# A minibinder for a bacterial universal stress protein

The starting design was a 92-residue minibinder that lay with its second strand against a strand of the target, a bacterial universal stress protein, and its first and third helices against a target helix.

Target: MNVKKILWPTDFSKISEIALPHVKSMTQKYDAEIHIIYVIEDIAHHDGWYGAFEEKRVQELMEHANKTATKRLGQICEKYLEGCPLYIKHVAIGDPAKEILKLIEKEKVDLVVMASHGEKGIFRFGSVAEKVLKNSPIPVTIIPSEPDQ

Starting design: DDDKELLKLIKENPDEIKKVAKAAEDGKGSPVVVFKSEKLIDAASLYLLRVYGFLVIRQEDRRKKGSKNYKVKITVRKKDGKEAELYFNIQN

Folding the sequences together gives this model.
Amino acid sequence: MNVKKILWPTDFSKISEIALPHVKSMTQKYDAEIHIIYVIEDIAHHDGWYGAFEEKRVQELMEHANKTATKRLGQICEKYLEGCPLYIKHVAIGDPAKEILKLIEKEKVDLVVMASHGEKGIFRFGSVAEKVLKNSPIPVTIIPSEPDQ
Amino acid sequence: DDDKELLKLIKENPDEIKKVAKAAEDGKGSPVVVFKSEKLIDAASLYLLRVYGFLVIRQEDRRKKGSKNYKVKITVRKKDGKEAELYFNIQN
């Protein structure tokens, strides 16, 4: 298997970041590029309250979230990946598992490396990791994490 | 606030911002826009949202460690739901 593109999904939690040493190690060993995705969860699609907000206000919140996510991804790259090697940072609005799976197909990702839990996975195997693992067309490496770390 | 700084950058760089807006409206592959600061990406993104209602839905930064110059691609979703890709060279 020739691994040229490795994807790390994150929710910016300390739990999701336990995957970073493994992402770094695999990237170096494969001489691969790193793809990083953060998904802004679509509140209206998730719980049905979206119609109560003005579209303009919601879009400005999403624009600010995008700007914040881009800045935070840069900080993670600098701190944990010895600068930002060759990568694509992706910020998307939607369902996290669905957007991760779409990115895999669109960018022809070869390997996913992710934590088993994120911020919202306190009580069970993370629902995003479970959906990605079940539906991924490519190998997924799950780094075990304890809830609420 | 970051928005005040971005609004100032928009006013100070009208030609660059107008090139971005024209490229986004055309919806086709655009000429590469050269920015002297990565903050101009944020300024252009804010301008596209507030003036045209175009939301940045993806940003792809292709950078090597220590490089002052790098490439950025952003994808915007327009009001009609169609997407446009915009290409930038950052020359810090």

Binder Leu55 rested on target Met62, Glu63 and Ile93, while binder Asp61 formed a salt bridge with target Lys89. All structures and outcomes here came from computation, not laboratory measurement. Each step was compared with the baseline, the best design up to then.

Step 1. Per the model, glutamate in place of Asp61, in the binder's second strand, probably enhanced recognition of the target. The salt bridge to target Lys89 remained, now joined by a backbone hydrogen bond, and binder Arg62 gained a salt bridge to target Glu33. The longer side chain may have let the strands settle together. Glu61 entered the baseline.

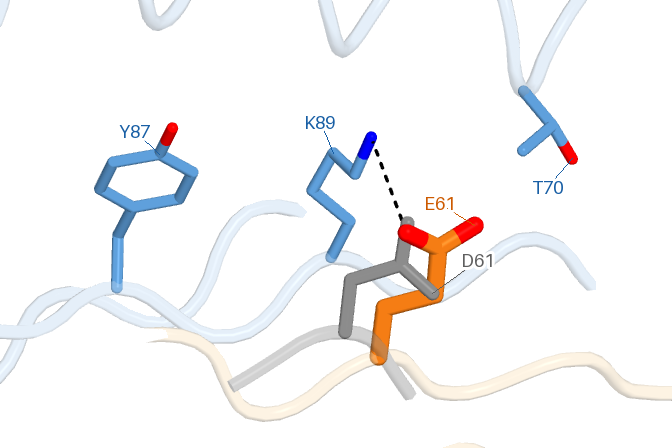
Glutamate in place of Asp61 near target Tyr87 and Lys89, with the old side chain gray, the new one orange and target residues blue. Dashes in these pictures mark polar contacts in a single prediction; the text follows the consensus of the predictions, so the two can differ.

Step 2. Glutamine in place of Leu6 and arginine in place of Lys64 were evaluated together, and predicted binding was about as tight as the baseline's. Old and new side chains alike only grazed the target: position 6, in the first helix, at Lys67, and position 64, in the second strand, at Pro85 and Leu86. Neither mutation was kept.

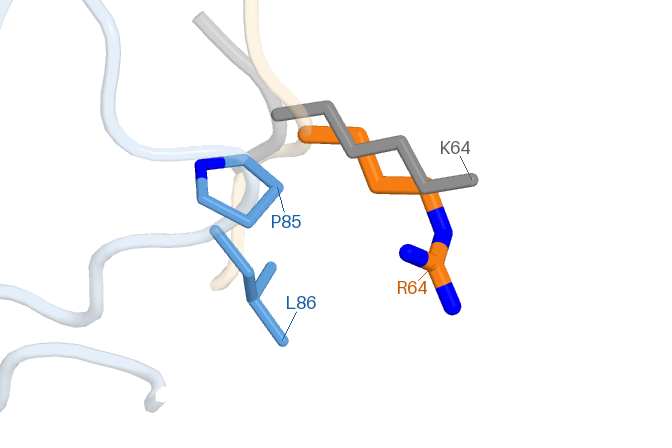
Arginine in place of Lys64, beside target Pro85 and Leu86.

Step 3. When glutamate was introduced in place of binder Arg63, predicted binding improved. This strand position kept its backbone hydrogen bond to target Tyr87 and added another hydrogen bond to that residue. Removing a positive charge near target Lys89 may also have helped. The mutation was carried forward.

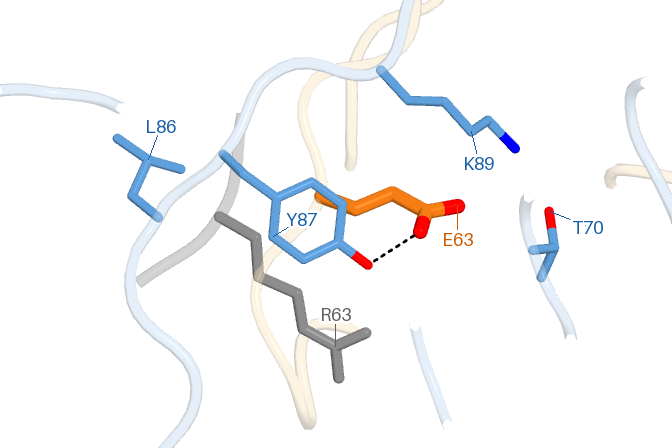
Glutamate in place of Arg63, near target Tyr87 and Lys89.

Step 4. With arginine in place of Ser45, in the binder's third helix, modelled binding went up. Serine had made no steady contact, whereas arginine reached target Glu63, lying against it and forming a salt bridge. The pose shifted, and binder Asp2 paired with target Lys67. A long, positive side chain appeared to suit this acidic spot, and Arg45 joined the baseline.

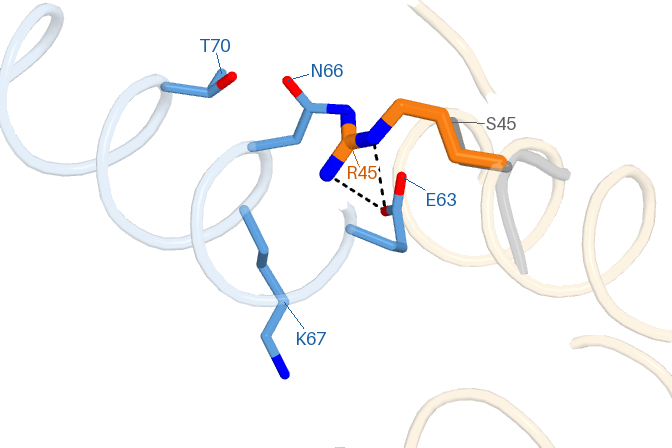
Arginine in place of Ser45 near target Glu63 and Asn66, with the old binder laid onto the new pose.

Step 5. Per the model, valine in place of Arg45 probably impaired recognition severely. Short and uncharged, valine lost hold of target Glu63, leaving binder Asp42 close to that like charge, and the Asp2 salt bridge disappeared. This suggested that arginine's reach and charge steadied the helix. Arg45 stayed.

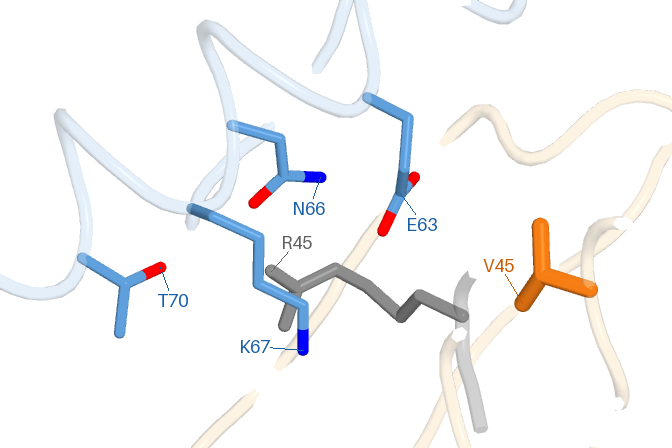
Valine in place of Arg45, near target Glu63 and Lys67.

Step 6. Isoleucine in place of Leu55, in the second strand, gave a far looser predicted binder than the baseline. Leucine had nestled against target Met62 and Ile93; in a shifted pose, isoleucine met target Tyr50, Glu55 and Val58 instead. Both are hydrophobic, so isoleucine's branching near the backbone was the likelier problem. Leu55 was retained.

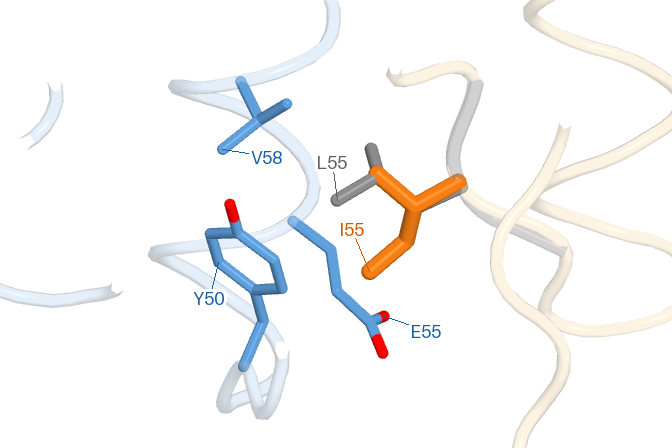
Isoleucine in place of Leu55 near target Tyr50, Glu55 and Val58, with the old binder laid onto the new pose.

Step 7. When serine was introduced in place of binder Arg62, predicted binding weakened greatly. Arginine had lain across target Ile88 and formed a salt bridge with target Glu33. Serine only brushed target Tyr87 and Ile88, and the pose moved. It was perhaps too small to cover this part of the strand, and was dropped.

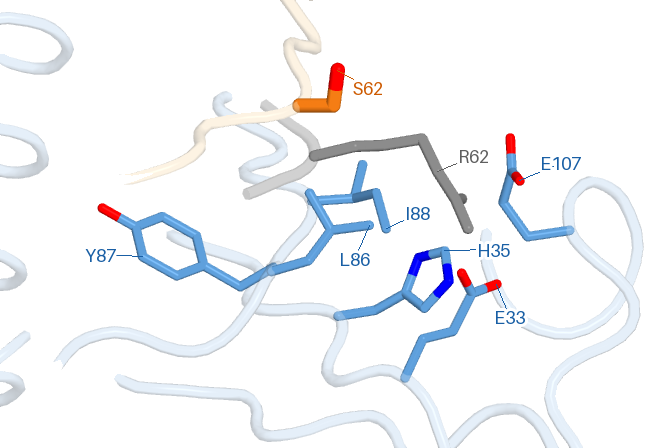
Serine in place of Arg62, near target Glu33, Tyr87 and Ile88.

Step 8. With leucine in place of binder Glu63, computed binding stayed roughly flat. Leucine preserved the backbone bond and packing with target Tyr87 but gave up the extra hydrogen bond and a salt bridge that glutamate had by then formed with target Lys89. Those polar contacts seemed dispensable. The baseline was unchanged.

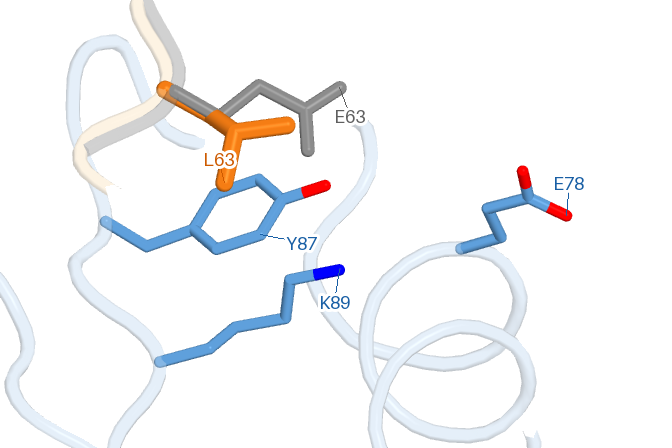
Leucine in place of Glu63, near target Tyr87 and Lys89.

Step 9. Per the model, histidine in place of Arg58 together with asparagine in place of Glu60, both in the second strand, probably impaired recognition. Histidine hydrogen-bonded to target His90, and the pair removed like-charge encounters with target Lys102, Lys106 and Glu107. However, Arg58's salt bridge to target Glu99 vanished, as did Leu55's contact with target Met62. Neither mutation could be blamed individually, and both were discarded.

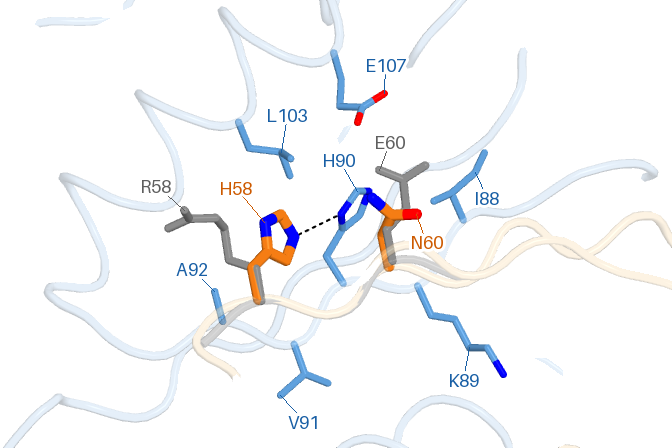
Histidine in place of Arg58 and asparagine in place of Glu60, near target Ile88, His90 and Ala92.

Step 10. Tyrosine in place of binder Arg62 produced a much looser binder in the prediction. It still leaned on target Ile88 but lacked the salt bridge to Glu33. Binder Glu60 also lost contact with target Ile88, and binder Lys65 lost its backbone bond to target Pro85, so the bulky ring may have disturbed the strand pairing. Arg62 remained.

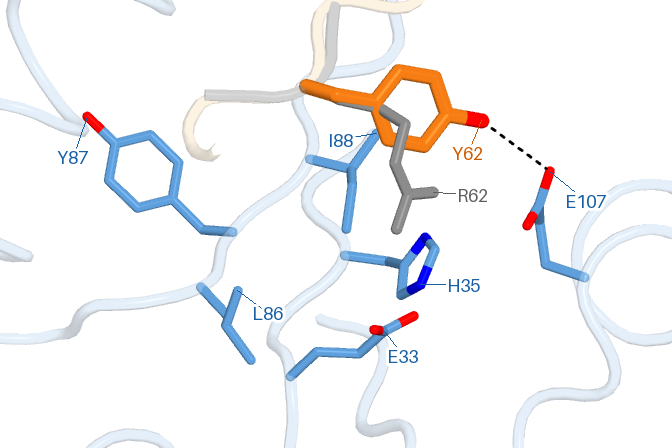
Tyrosine in place of Arg62, near target Glu33 and Ile88.

Step 11. When glutamine in place of Leu6 and valine in place of binder Glu63 were introduced together, predicted binding improved. Position 6 still only skimmed target Lys67. Valine kept the backbone bond and packing with target Tyr87 while shedding glutamate's other polar contacts, and binder Arg45 gained contact with target Asn66. Valine's preference for strands might have helped, but neither mutation was tested alone. Both entered the baseline.

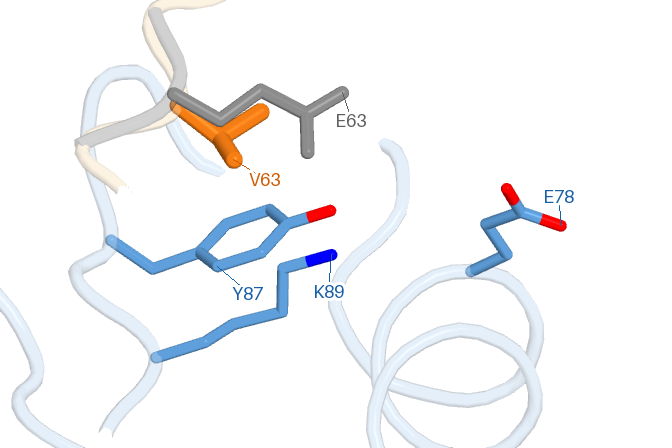
Valine in place of Glu63, near target Tyr87 and Lys89.

Step 12. With histidine in place of binder Arg62, modelled binding held about level. Histidine stayed against target Ile88 without the salt bridge to Glu33, so losing that bridge probably did not alone explain the serine and tyrosine results. Size and fit may have mattered more, although the baseline had changed in between. Arg62 was kept.

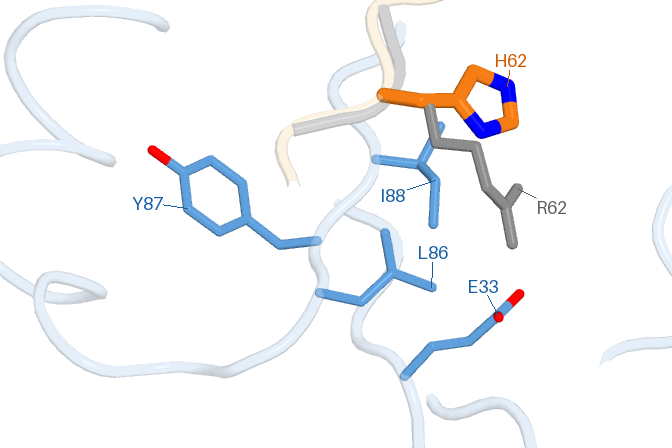
Histidine in place of Arg62, near target Glu33 and Ile88.

Step 13. Per the model, methionine in place of binder Glu61 probably left recognition intact. The salt bridge to target Lys89 went, but the packing and backbone bond persisted, and binder Gln59 gained a hydrogen bond to target Thr70. Length thus seemed more useful here than charge. Methionine was not adopted.

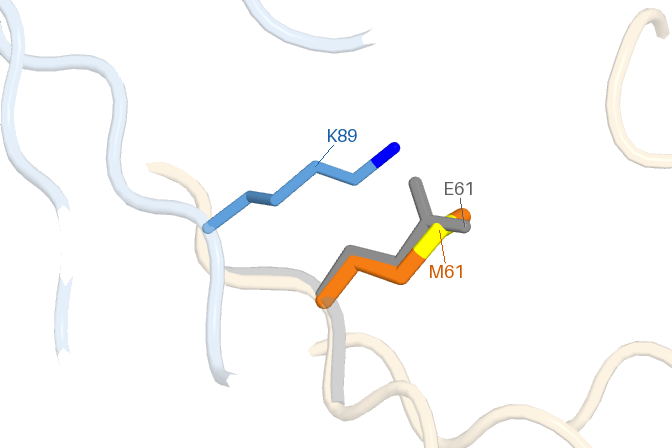
Methionine in place of Glu61, beside target Lys89.

Step 14. Tyrosine in place of binder Glu60 gave a binder predicted to be about as tight as the baseline. Glutamate had touched target His90 and sat near the like charge of target Glu107; tyrosine removed that repulsion and lay against Ile88, His90 and Glu107. The contacts did not explain why this brought no gain. Glu60 stayed.

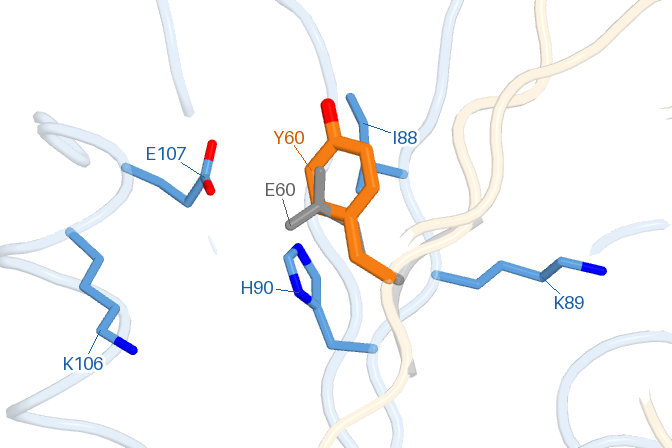
Tyrosine in place of Glu60, near target Ile88, His90 and Glu107.

Step 15. When asparagine was introduced in place of binder Gln6, predicted binding was essentially unchanged. Both amides made only glancing contact with target Lys67, as expected at the interface's margin. Gln6 was retained.

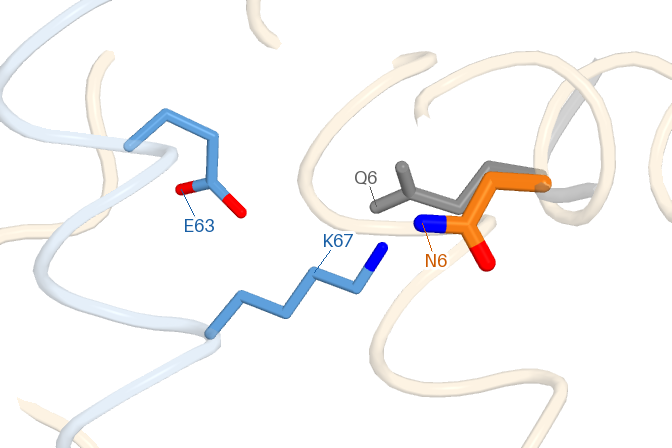
Asparagine in place of Gln6, near target Glu63 and Lys67.

The best design was that of step 11, carrying Gln6, Arg45, Glu61 and Val63. It was predicted to bind far better than the start, with a confidently modelled interface.

Final design: DDDKEQLKLIKENPDEIKKVAKAAEDGKGSPVVVFKSEKLIDAARLYLLRVYGFLVIRQEERVKKGSKNYKVKITVRKKDGKEAELYFNIQN

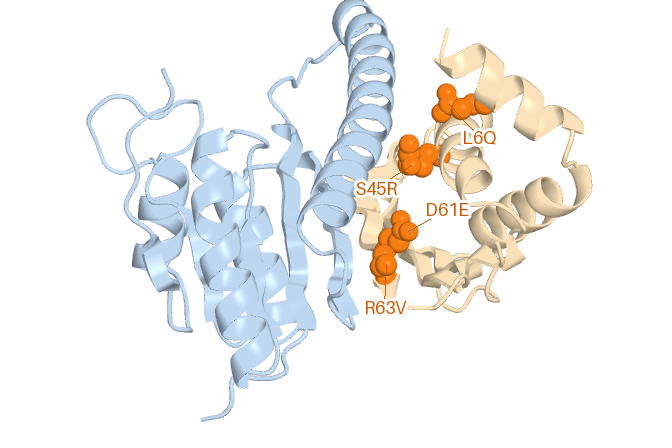
The final complex, with the target pale blue, the binder pale orange and side chains that differ from the start as orange spheres.

For this target, the predictions favored a binder strand paired through backbone hydrogen bonds along target Pro85 to Ile93, supported by a helix facing target Glu60 and Glu63. On the binder, they favored arginine at 45 to reach target Glu63, and leucine at 55 against target Met62 and Ile93. Along the strand they preferred a long side chain at 61 (glutamate or methionine), arginine or histidine at 62 over target Ile88, and valine, leucine or glutamate at 63 beside target Tyr87. Binder positions 6, 60 and 64 appeared more tolerant.

The predictions argued against serine or valine at 45, isoleucine at 55, aspartate at 61, serine or tyrosine at 62, arginine at 63, and histidine at 58 combined with asparagine at 60.